# Mutating a nanobody against a Hexamita saposin-like protein

The target was a saposin-like type B domain-containing protein from Hexamita inflata, or possibly one domain of it. Its binding site spanned strands near the N-terminus, several helical stretches and a short loop, mixing hydrophobic and acidic side chains.

Target sequence: MFQLIYVMLSNEIFKIDLKCDVCVIVIDSVYAYVEDQDNEQAVTEYLGKVCEYIPQDLFNWCEQMIQTYYQVLIQEIVEGHPPYEICQSLTLC

Starting nanobody: QVQLQESGGGLVQPGGSLRLSCAASGSLFFILVLGWYRQVPGKERELVATIRAHGETEFADSARGRFTISRGNAKNTVYLQMNNLKPEDTAVYYCWSLIFFDELSETWGQGTQVTVSS

Modelled complex:
């Protein structure tokens, strides 16, 4: 299911690393859109729906990632750790 | 929808420095890549530098070694530090993003003029 995707935009070819990029983007979106990121319940609620915004081909990966790392993600996010560091610690980057 | 706002352009002497900033704002979306293109009148836009969500950067040959690119923390902001500027760097610089929301799409800023002249 997962694979590298190459997209040609504006005469350039971009390689997308879906594991790392999706992980970082999901966490960035929590920090951008959850008003009270110190609130574990608010973070949990958002993580429960975030994969609905991910393209259909990647939905299962997003859901599997969230389900697999659920408690760690919530803890690291509430503690305010940088997204890339969180994703590195999960070996997704 | 996403809007990109550039700042930091201007007039500078050869050998000087400028820092361009770009901030993204708008609806809920996921930004995969932020970067900068530039355009000299009569030529096609050309890539200058990009930075991925996970921090990996790429540079055009003309920028490598003189420019650096960085992202702000969680604010969807990108900075282009341009050092040792040359007259050939004179162009309109456009902030650019690759956005991941339901499908991949790109968004452009309005552009900021950089002029390098004595």
């Amino acid at each position: 299911m997962f694979q590298l995707i190459y997209v040609m935009l504006s005469n350039e070819i971009f390689k997308i690393d879906l594991k790392c990029d999706v992980c970082v983007i999901v966490i960035d979106s929590v920090y951008a859109y959850v008003e009270d990121q110190d609130n574990e319940q608010a973070v949990t609620e958002y993580l429960g729906k975030v994969c609905e915004y991910i393209p259909q081909d990647l939905f299962n990966w997003c859901e599997q990632m969230i389900q697999t790392y659920y408690q760690v993600l919530i803890q690291e996010i509430v503690e305010g750790h940088p997204p890339y560091e969180i994703c590195q610690s999960l070996t997704l980057c | 929808q996403v809007q990109l706002q550039e700042s930091g352009g201007g007039l500078v002497q050869p050998g000087g420095s400028l820092r361009l900033s770009c901030a993204a704002s708008g609806s809920l979306f996921f930004i995969l890549v932020l970067g900068w293109y530039r355009q000299v009148p009569g030529k096609e836009r050309e890539l200058v530098a990009t930075i991925r969500a996970h921090g990996e950067t790429e540079f055009a040959d003309s920028a490598r070694g003189r420019f650096t690119i960085s992202r702000g923390n969680a604010k969807n902001t990108v900075y282009l530090q341009m050092n040792n500027l040359k007259p050939e760097d004179t162009a309109v610089y456009y902030c650019w993003s690759l956005i991941f929301f339901d499908e991949l799409s790109e968004t452009w800023g309005q552009g900021t003029q950089v002029t390098v002249s004595s």

All structures and effects on binding here were computed predictions, not measurements. Each round mutated the working design, meaning the best so far. Numbering runs sequentially along each chain, without an antibody scheme.

## Round 1: L32M and L104V

The nanobody's Leu32, in CDR1, lay against target Asp21 and Ile25, and Leu104, in CDR3, against target Val7. Changing them to methionine and valine was predicted to be harmful. No reliable binding pose emerged, suggesting that hydrophobicity alone was not enough at one or both sites.

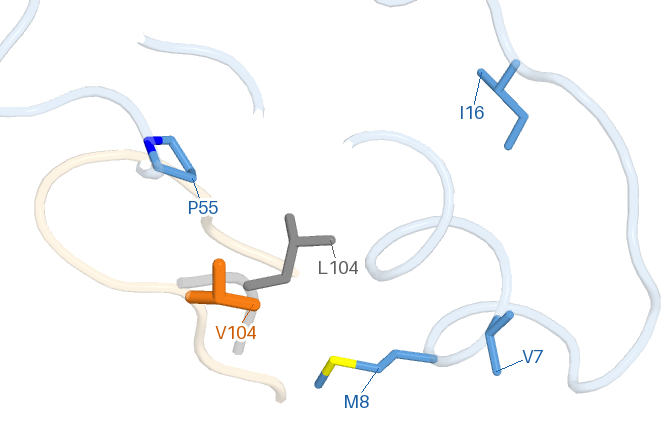
L104V near Val7 and Ile16, with the old side chain gray, the new one orange and target residues blue. Dashes in these pictures mark polar contacts in a single prediction; the text goes by what most predictions agree on, which may be fewer bonds.

## Round 2: I31L and R52L

Leucine replaced both Ile31, which grazed target Ile25, and CDR2's Arg52, which hydrogen-bonded to the target's Lys15 backbone and formed a salt bridge with Asp21. The variant was expected to be a weaker binder. Its placement was uncertain, and either mutation could have been responsible.

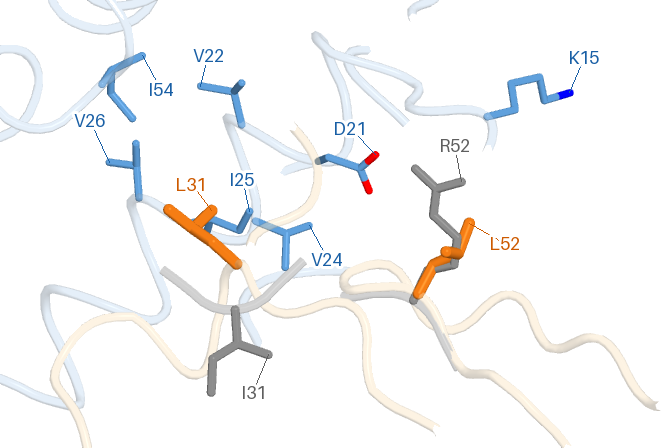
R52L and I31L overlaid on the earlier pose, near target Lys15, Asp21 and Ile25.

## Round 3: F30D and F101W

CDR1's Phe30 nestled among target Ile25, Val50, Tyr53 and Ile54, and CDR3's Phe101 also met Tyr53. Substituting aspartate and tryptophan was computed to be unfavorable. The complex became poorly defined, plausibly because burying a charge in that oily patch is costly.

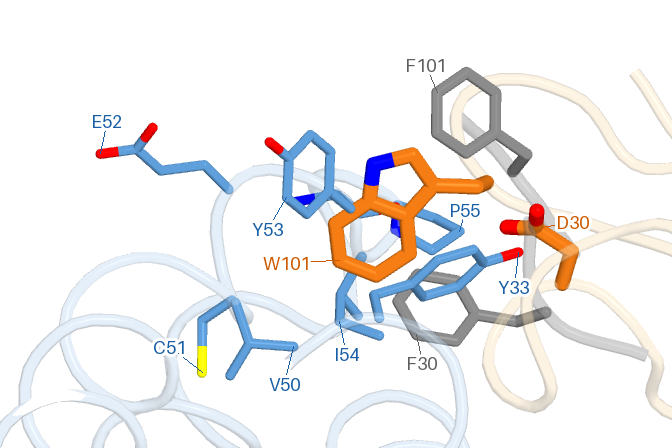
F30D and F101W overlaid on the earlier pose, near target Val50, Tyr53 and Ile54.

## Round 4: F30S and L98M

Serine took Phe30's place in the same patch, while CDR3's Leu98, resting on target Leu9, became methionine. Predicted binding weakened, with no dependable pose. Small, polar serine may have left the patch uncovered.

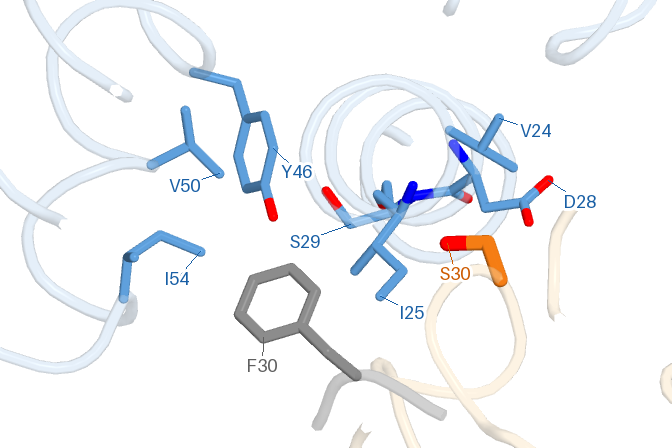
F30S overlaid on the earlier pose, near target Ile25, Val50 and Ile54.

## Round 5: F30L and D102E

Phe30 next became leucine, and CDR3's Asp102, which skimmed target Tyr53 and Pro55, became glutamate. The pair was predicted to be harmless but brought no gain and was not kept. In a shifted pose, Leu30 met target Ile25 and Pro55, and Glu102 brushed Asp57. Leucine apparently preserved enough hydrophobic contact.

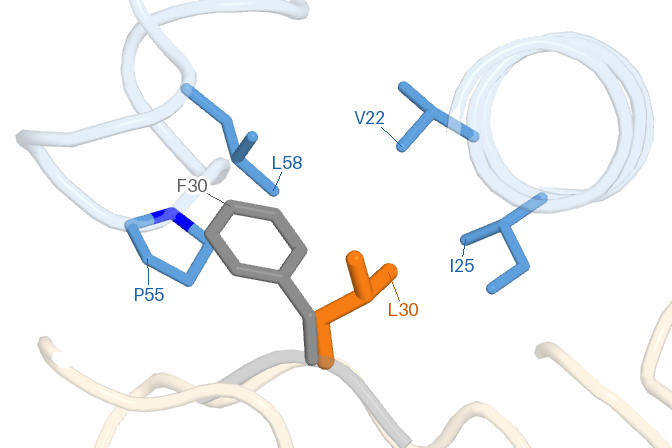
F30L near target Ile25 and Pro55, with the old binder overlaid on the new pose.

## Round 6: L32R and F100Y

Arginine replaced Leu32, beside target Asp21 and Ile25, and tyrosine replaced CDR3's Phe100, which covered target Pro55 and Leu58. Together they were computed to be unfavorable. No clear pose remained; arginine may have fitted poorly despite the nearby acid.

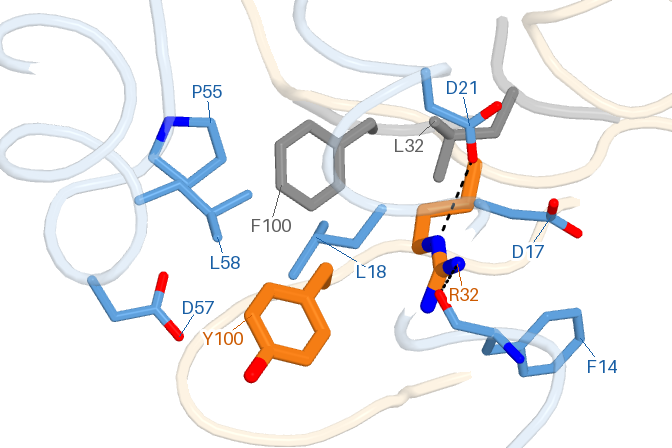
L32R and F100Y with target Asp21, Pro55 and Leu58.

## Round 7: S27T and H54K

CDR1's Ser27, which just reached target Tyr33, became threonine. CDR2's His54, against target Cys20 and Tyr84, became lysine. The combination was predicted to be helpful and became the working design.

Lys54 kept both neighbors, while Thr27 made no lasting contact. Elsewhere, Leu32 reached target Ile16, framework Arg71 formed a salt bridge with target Asp28, and Lys75 met target Tyr31. A positive charge may have suited this acidic region, though neither mutation was tested alone.

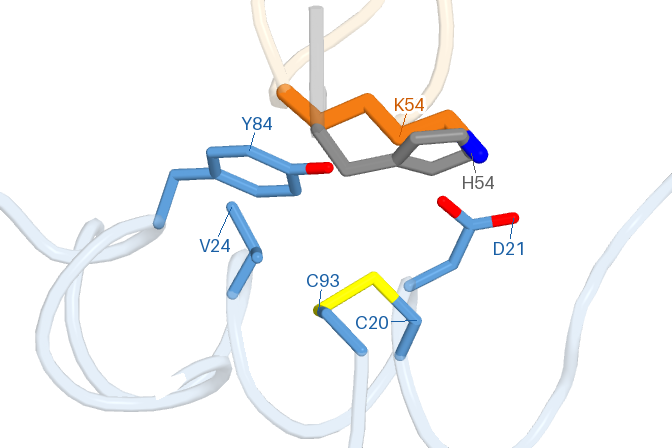
H54K with target Cys20, Asp21 and Tyr84.

## Round 8: L28M and A53V

CDR1's Leu28 sat among target Tyr33, Tyr46 and Tyr53, while CDR2's Ala53 lightly touched target Val24, Ile25 and Asp28. With methionine and valine there, the nanobody was expected to be a weaker binder.

Met28 kept the tyrosines, Val53 pressed on target Val24 and Ile25, and Lys54 gained a salt bridge to Asp21. The recently gained Leu32 and Lys75 contacts disappeared, but this mixed picture offered no clear explanation.

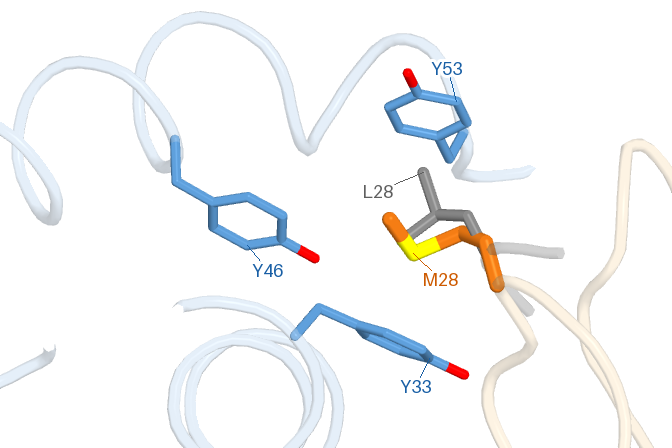
L28M among target Tyr33, Tyr46 and Tyr53.

## Round 9: L28F and E106K

Leu28, in that tyrosine cluster, became phenylalanine. CDR3's Glu106, which touched target Leu9 and hydrogen-bonded to Ser10, became lysine. This was computed to be strongly unfavorable, and the nanobody could not be placed reliably. Added bulk, charge reversal or both may have been responsible.

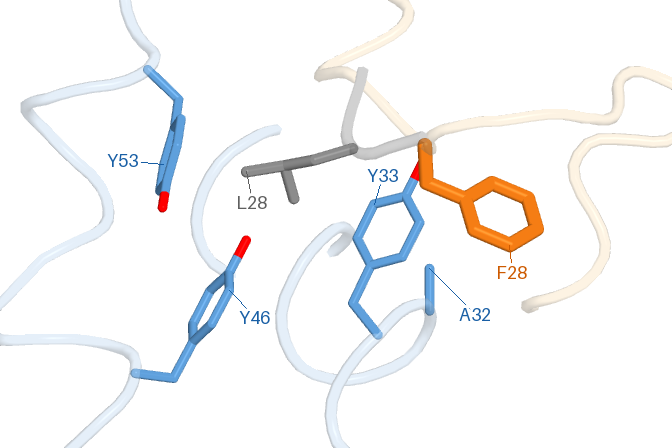
L28F overlaid on the earlier pose, near target Tyr33, Tyr46 and Tyr53.

## Round 10: F30V and L32H

Valine replaced Phe30 in its hydrophobic patch, and histidine replaced Leu32, which contacted target Ile16, Asp21 and Ile25. A much weaker binder was expected. No convincing pose formed, perhaps because a shorter side chain and a more polar one undermined packing around Ile25.

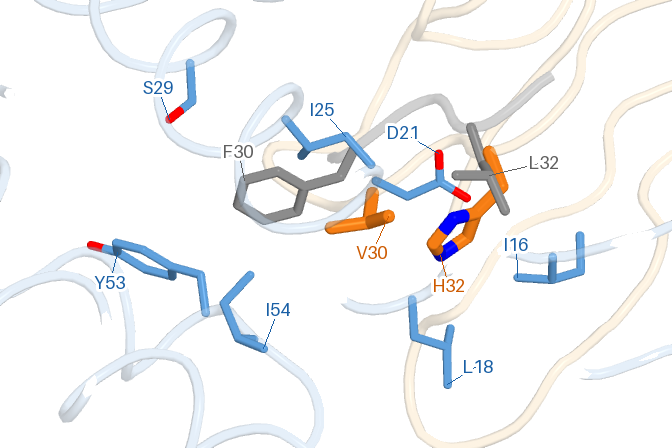
F30V and L32H with target Ile16, Asp21, Ile25 and Ile54.

## Round 11: I31V and V33Y

In CDR1, Ile31 and Val33 only grazed target Ile25 and Phe14, respectively. Changing them to valine and tyrosine was predicted to be neutral, and neither was kept.

Val31 stayed peripheral, while the new tyrosine lay on Phe14 and hydrogen-bonded to the target's Lys15 backbone. Binder Arg52 now sat near that lysine's positive charge, possibly cancelling the gain.

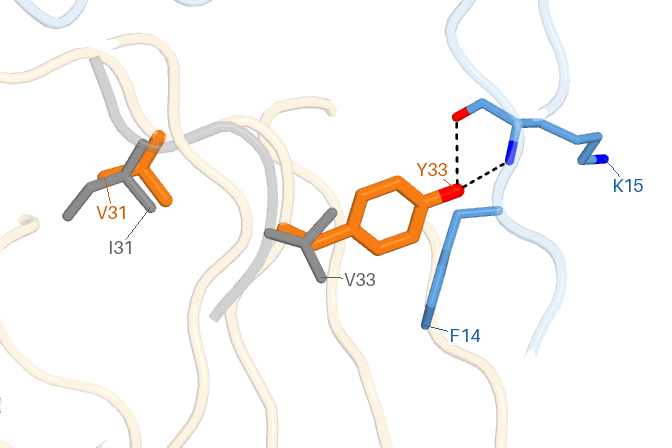
V33Y and I31V with target Phe14 and Lys15.

## Round 12: R52K and F100Y

Arg52, partner to the target's Lys15 backbone and Asp21, became lysine. Phe100, on target Ile25, Pro55 and Leu58, became tyrosine. The pair was predicted to be very harmful and left the pose unresolved. Lysine may have failed to reproduce arginine's hydrogen-bonding geometry, although its effect was not isolated.

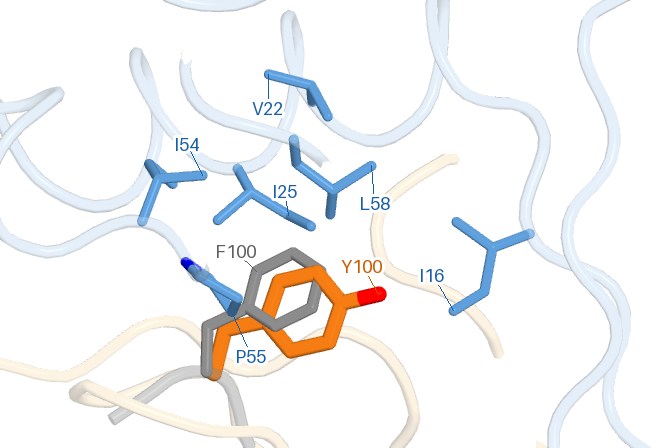
F100Y with target Ile25, Pro55 and Leu58.

## Round 13: L28I and L32I

Isoleucine replaced both Leu28, in the target's tyrosine cluster, and Leu32, against target Ile16, Asp21 and Ile25. The computed effect was unfavorable. Ile28 retained only target Tyr33 and Ile32 only Ile25, suggesting that branching nearer the backbone cost useful reach.

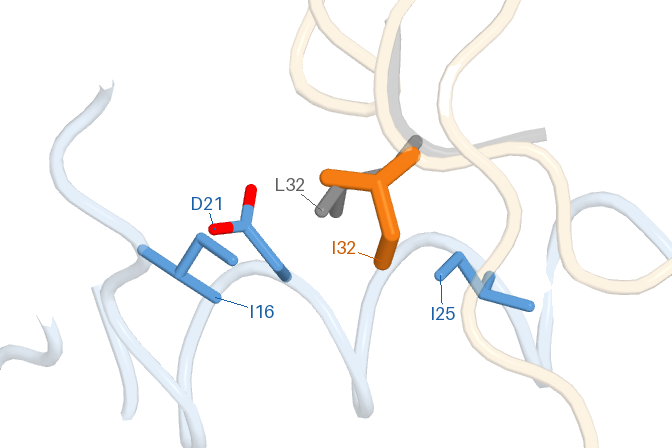
L32I with target Ile16, Asp21 and Ile25.

## Round 14: F100Y and L104I

Phe100, still on target Ile25, Pro55 and Leu58, became tyrosine, while Leu104, on target Val7, became isoleucine. This variant was expected to be a stronger binder and became the working design.

Tyr100 contacted target Leu18, Pro55 and Leu58 and hydrogen-bonded to Asp57, while Ile104 spanned target Ile5 and Val7. The pose shifted, drawing CDR1 off target Tyr33 and bringing Phe30 onto Val22, Pro55 and Leu58. Either mutation may have helped, and F100Y's earlier setbacks probably depended on its partners.

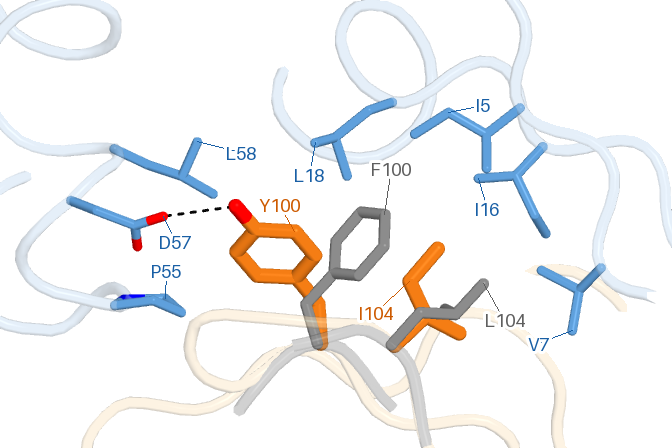
F100Y and L104I near target Ile5, Val7 and Asp57, with the old binder overlaid on the new pose.

## Round 15: L28F and Y100N

Leu28, now touching only target Tyr53, became phenylalanine, and Tyr100, bonded to target Asp57, became asparagine. Predicted binding fell sharply. The pose moved again, with Phe28 adding target Tyr46 but Asn100 holding only Pro55. Losing the ring and its hydrogen bond was a plausible cause.

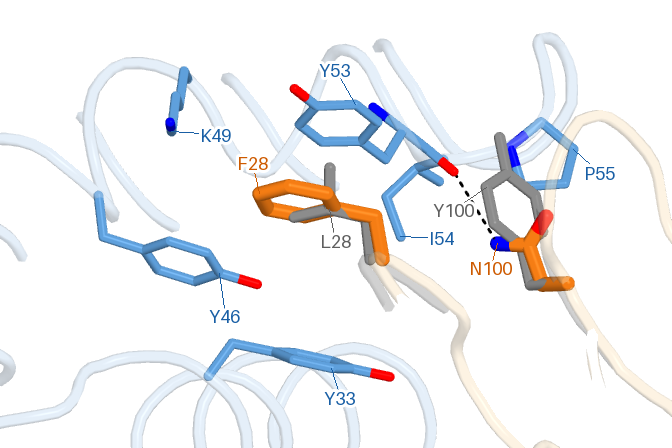
Y100N and L28F near target Tyr46, Tyr53 and Pro55, with the old binder overlaid on the new pose.

## Round 16: T27S and F30L

Thr27, which had no stable contact, reverted to serine. Phe30, against target Val22, Ile25, Ile54, Pro55 and Leu58, became leucine. The result was computed to be strongly favorable, and both mutations were carried forward.

Ser27 stayed off the target, and Leu30 kept Ile25, Ile54 and Pro55, so no added contact explained the gain. F30L had been part of a neutral pair in round 5; perhaps leucine better suited the pose adopted since.

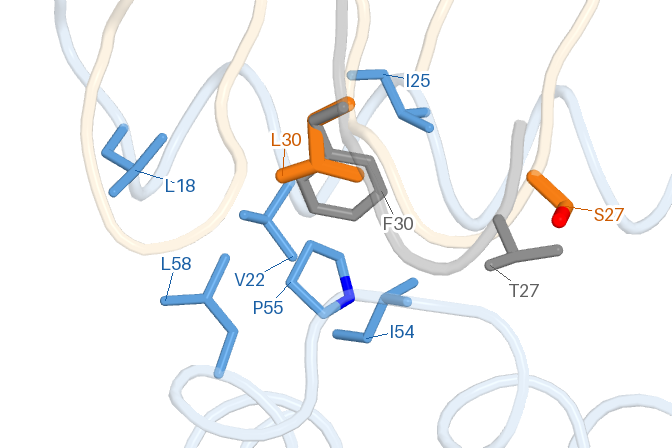
F30L and T27S with target Ile25, Ile54 and Pro55.

## Round 17: E58K and W96V

CDR2's Glu58, without a regular target partner, became lysine, and CDR3's Trp96, on target Leu9 and Phe14, became valine. The mutations were predicted to be harmful. Lys58 formed a salt bridge with target Glu12 and framework Tyr37 gained contacts, but Val96 lost Phe14, which may have outweighed both.

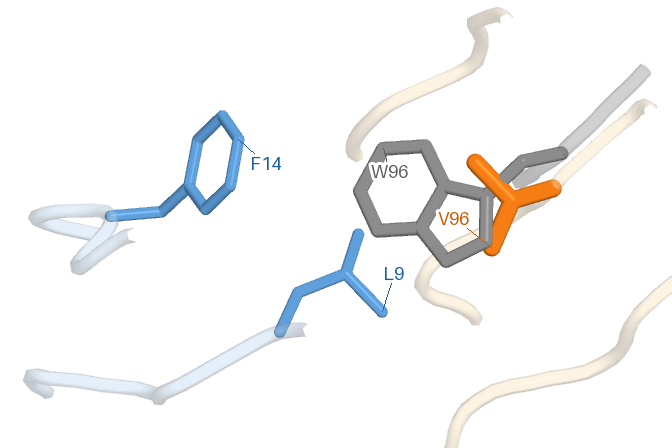
W96V with target Leu9 and Phe14.

## Round 18: R52Q and A53V

Glutamine replaced Arg52, by now bonded only to the target's Lys15 backbone, and valine replaced Ala53, against target Asp21 and Ile25. Expected binding was about the same, so the working design stood.

Gln52 merely brushed Lys15, while Val53 added target Val24 and framework residues hydrogen-bonded to target Asp28 and Tyr33. These gains may have balanced contacts lost here and elsewhere.

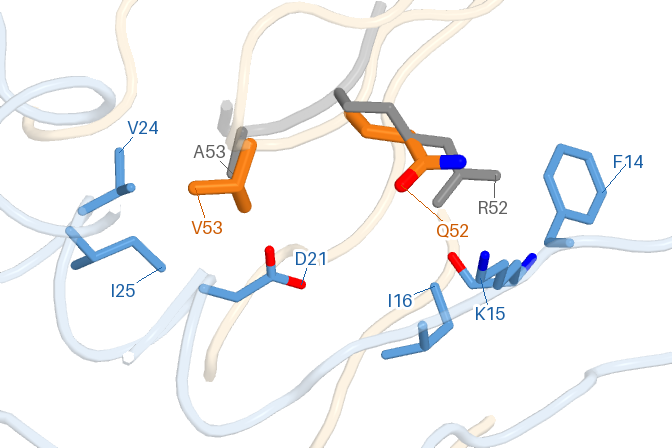
A53V and R52Q with target Lys15, Asp21, Val24 and Ile25.

## Round 19: F29Y and K54E

CDR1's Phe29, which skimmed target Pro55, became tyrosine, and Lys54, on target Tyr84, became glutamate. The pair was computed to be unfavorable. Both contacts persisted, but Glu54 sat near target Asp21, suggesting repulsion between negative charges.

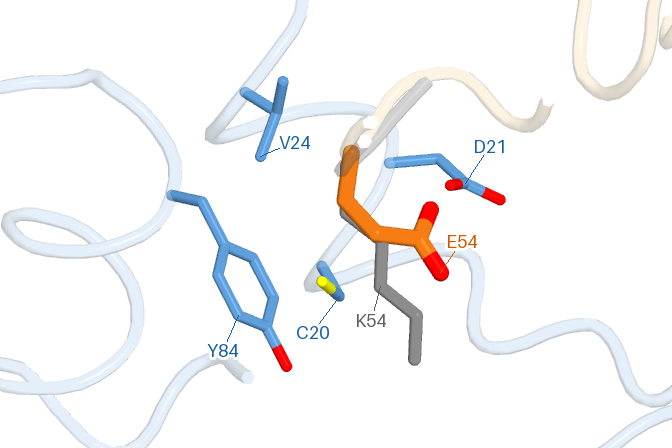
K54E with target Cys20, Asp21 and Tyr84.

## The final design: F30L, H54K, F100Y and L104I

The best design came from round 16. It had a confidently modelled interface and was expected to be a much stronger binder than the starting nanobody.

Final sequence: QVQLQESGGGLVQPGGSLRLSCAASGSLFLILVLGWYRQVPGKERELVATIRAKGETEFADSARGRFTISRGNAKNTVYLQMNNLKPEDTAVYYCWSLIYFDEISETWGQGTQVTVSS

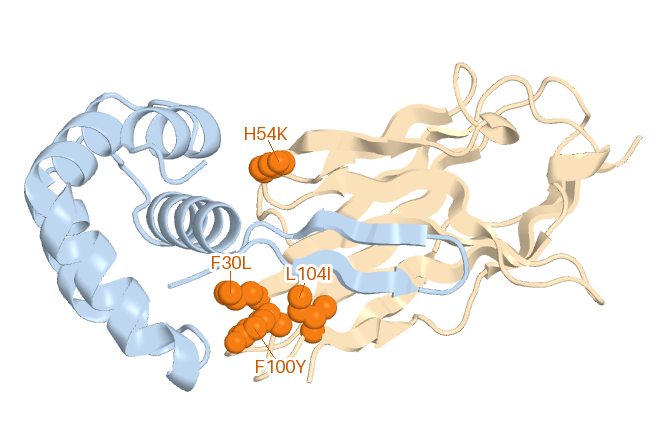
The final complex, with the target pale blue, the binder pale orange and side chains differing from the start as orange spheres.

## What this target wants from a binder

The predictions favored closely fitted hydrophobic side chains, supported by hydrogen bonds. In CDR1, that meant Leu28 on target Tyr53, Leu30 on target Ile25, Ile54 and Pro55, and Leu32 on target Ile16 and Asp21. In CDR3, Trp96, Leu98 and Ile104 covered the target's strands, while Tyr100 combined aromatic packing with a hydrogen bond to target Asp57. In CDR2, lysine was favored at 54, and arginine or glutamine was accommodated at 52.

Because mutations came in pairs, individual preferences remain inferences. The predictions argued against small or polar residues at binder position 30, replacing Leu28 or Leu32, shrinking the aromatics at 96 or 100, leucine or lysine at 52, and reversing the charge at 54 or 106.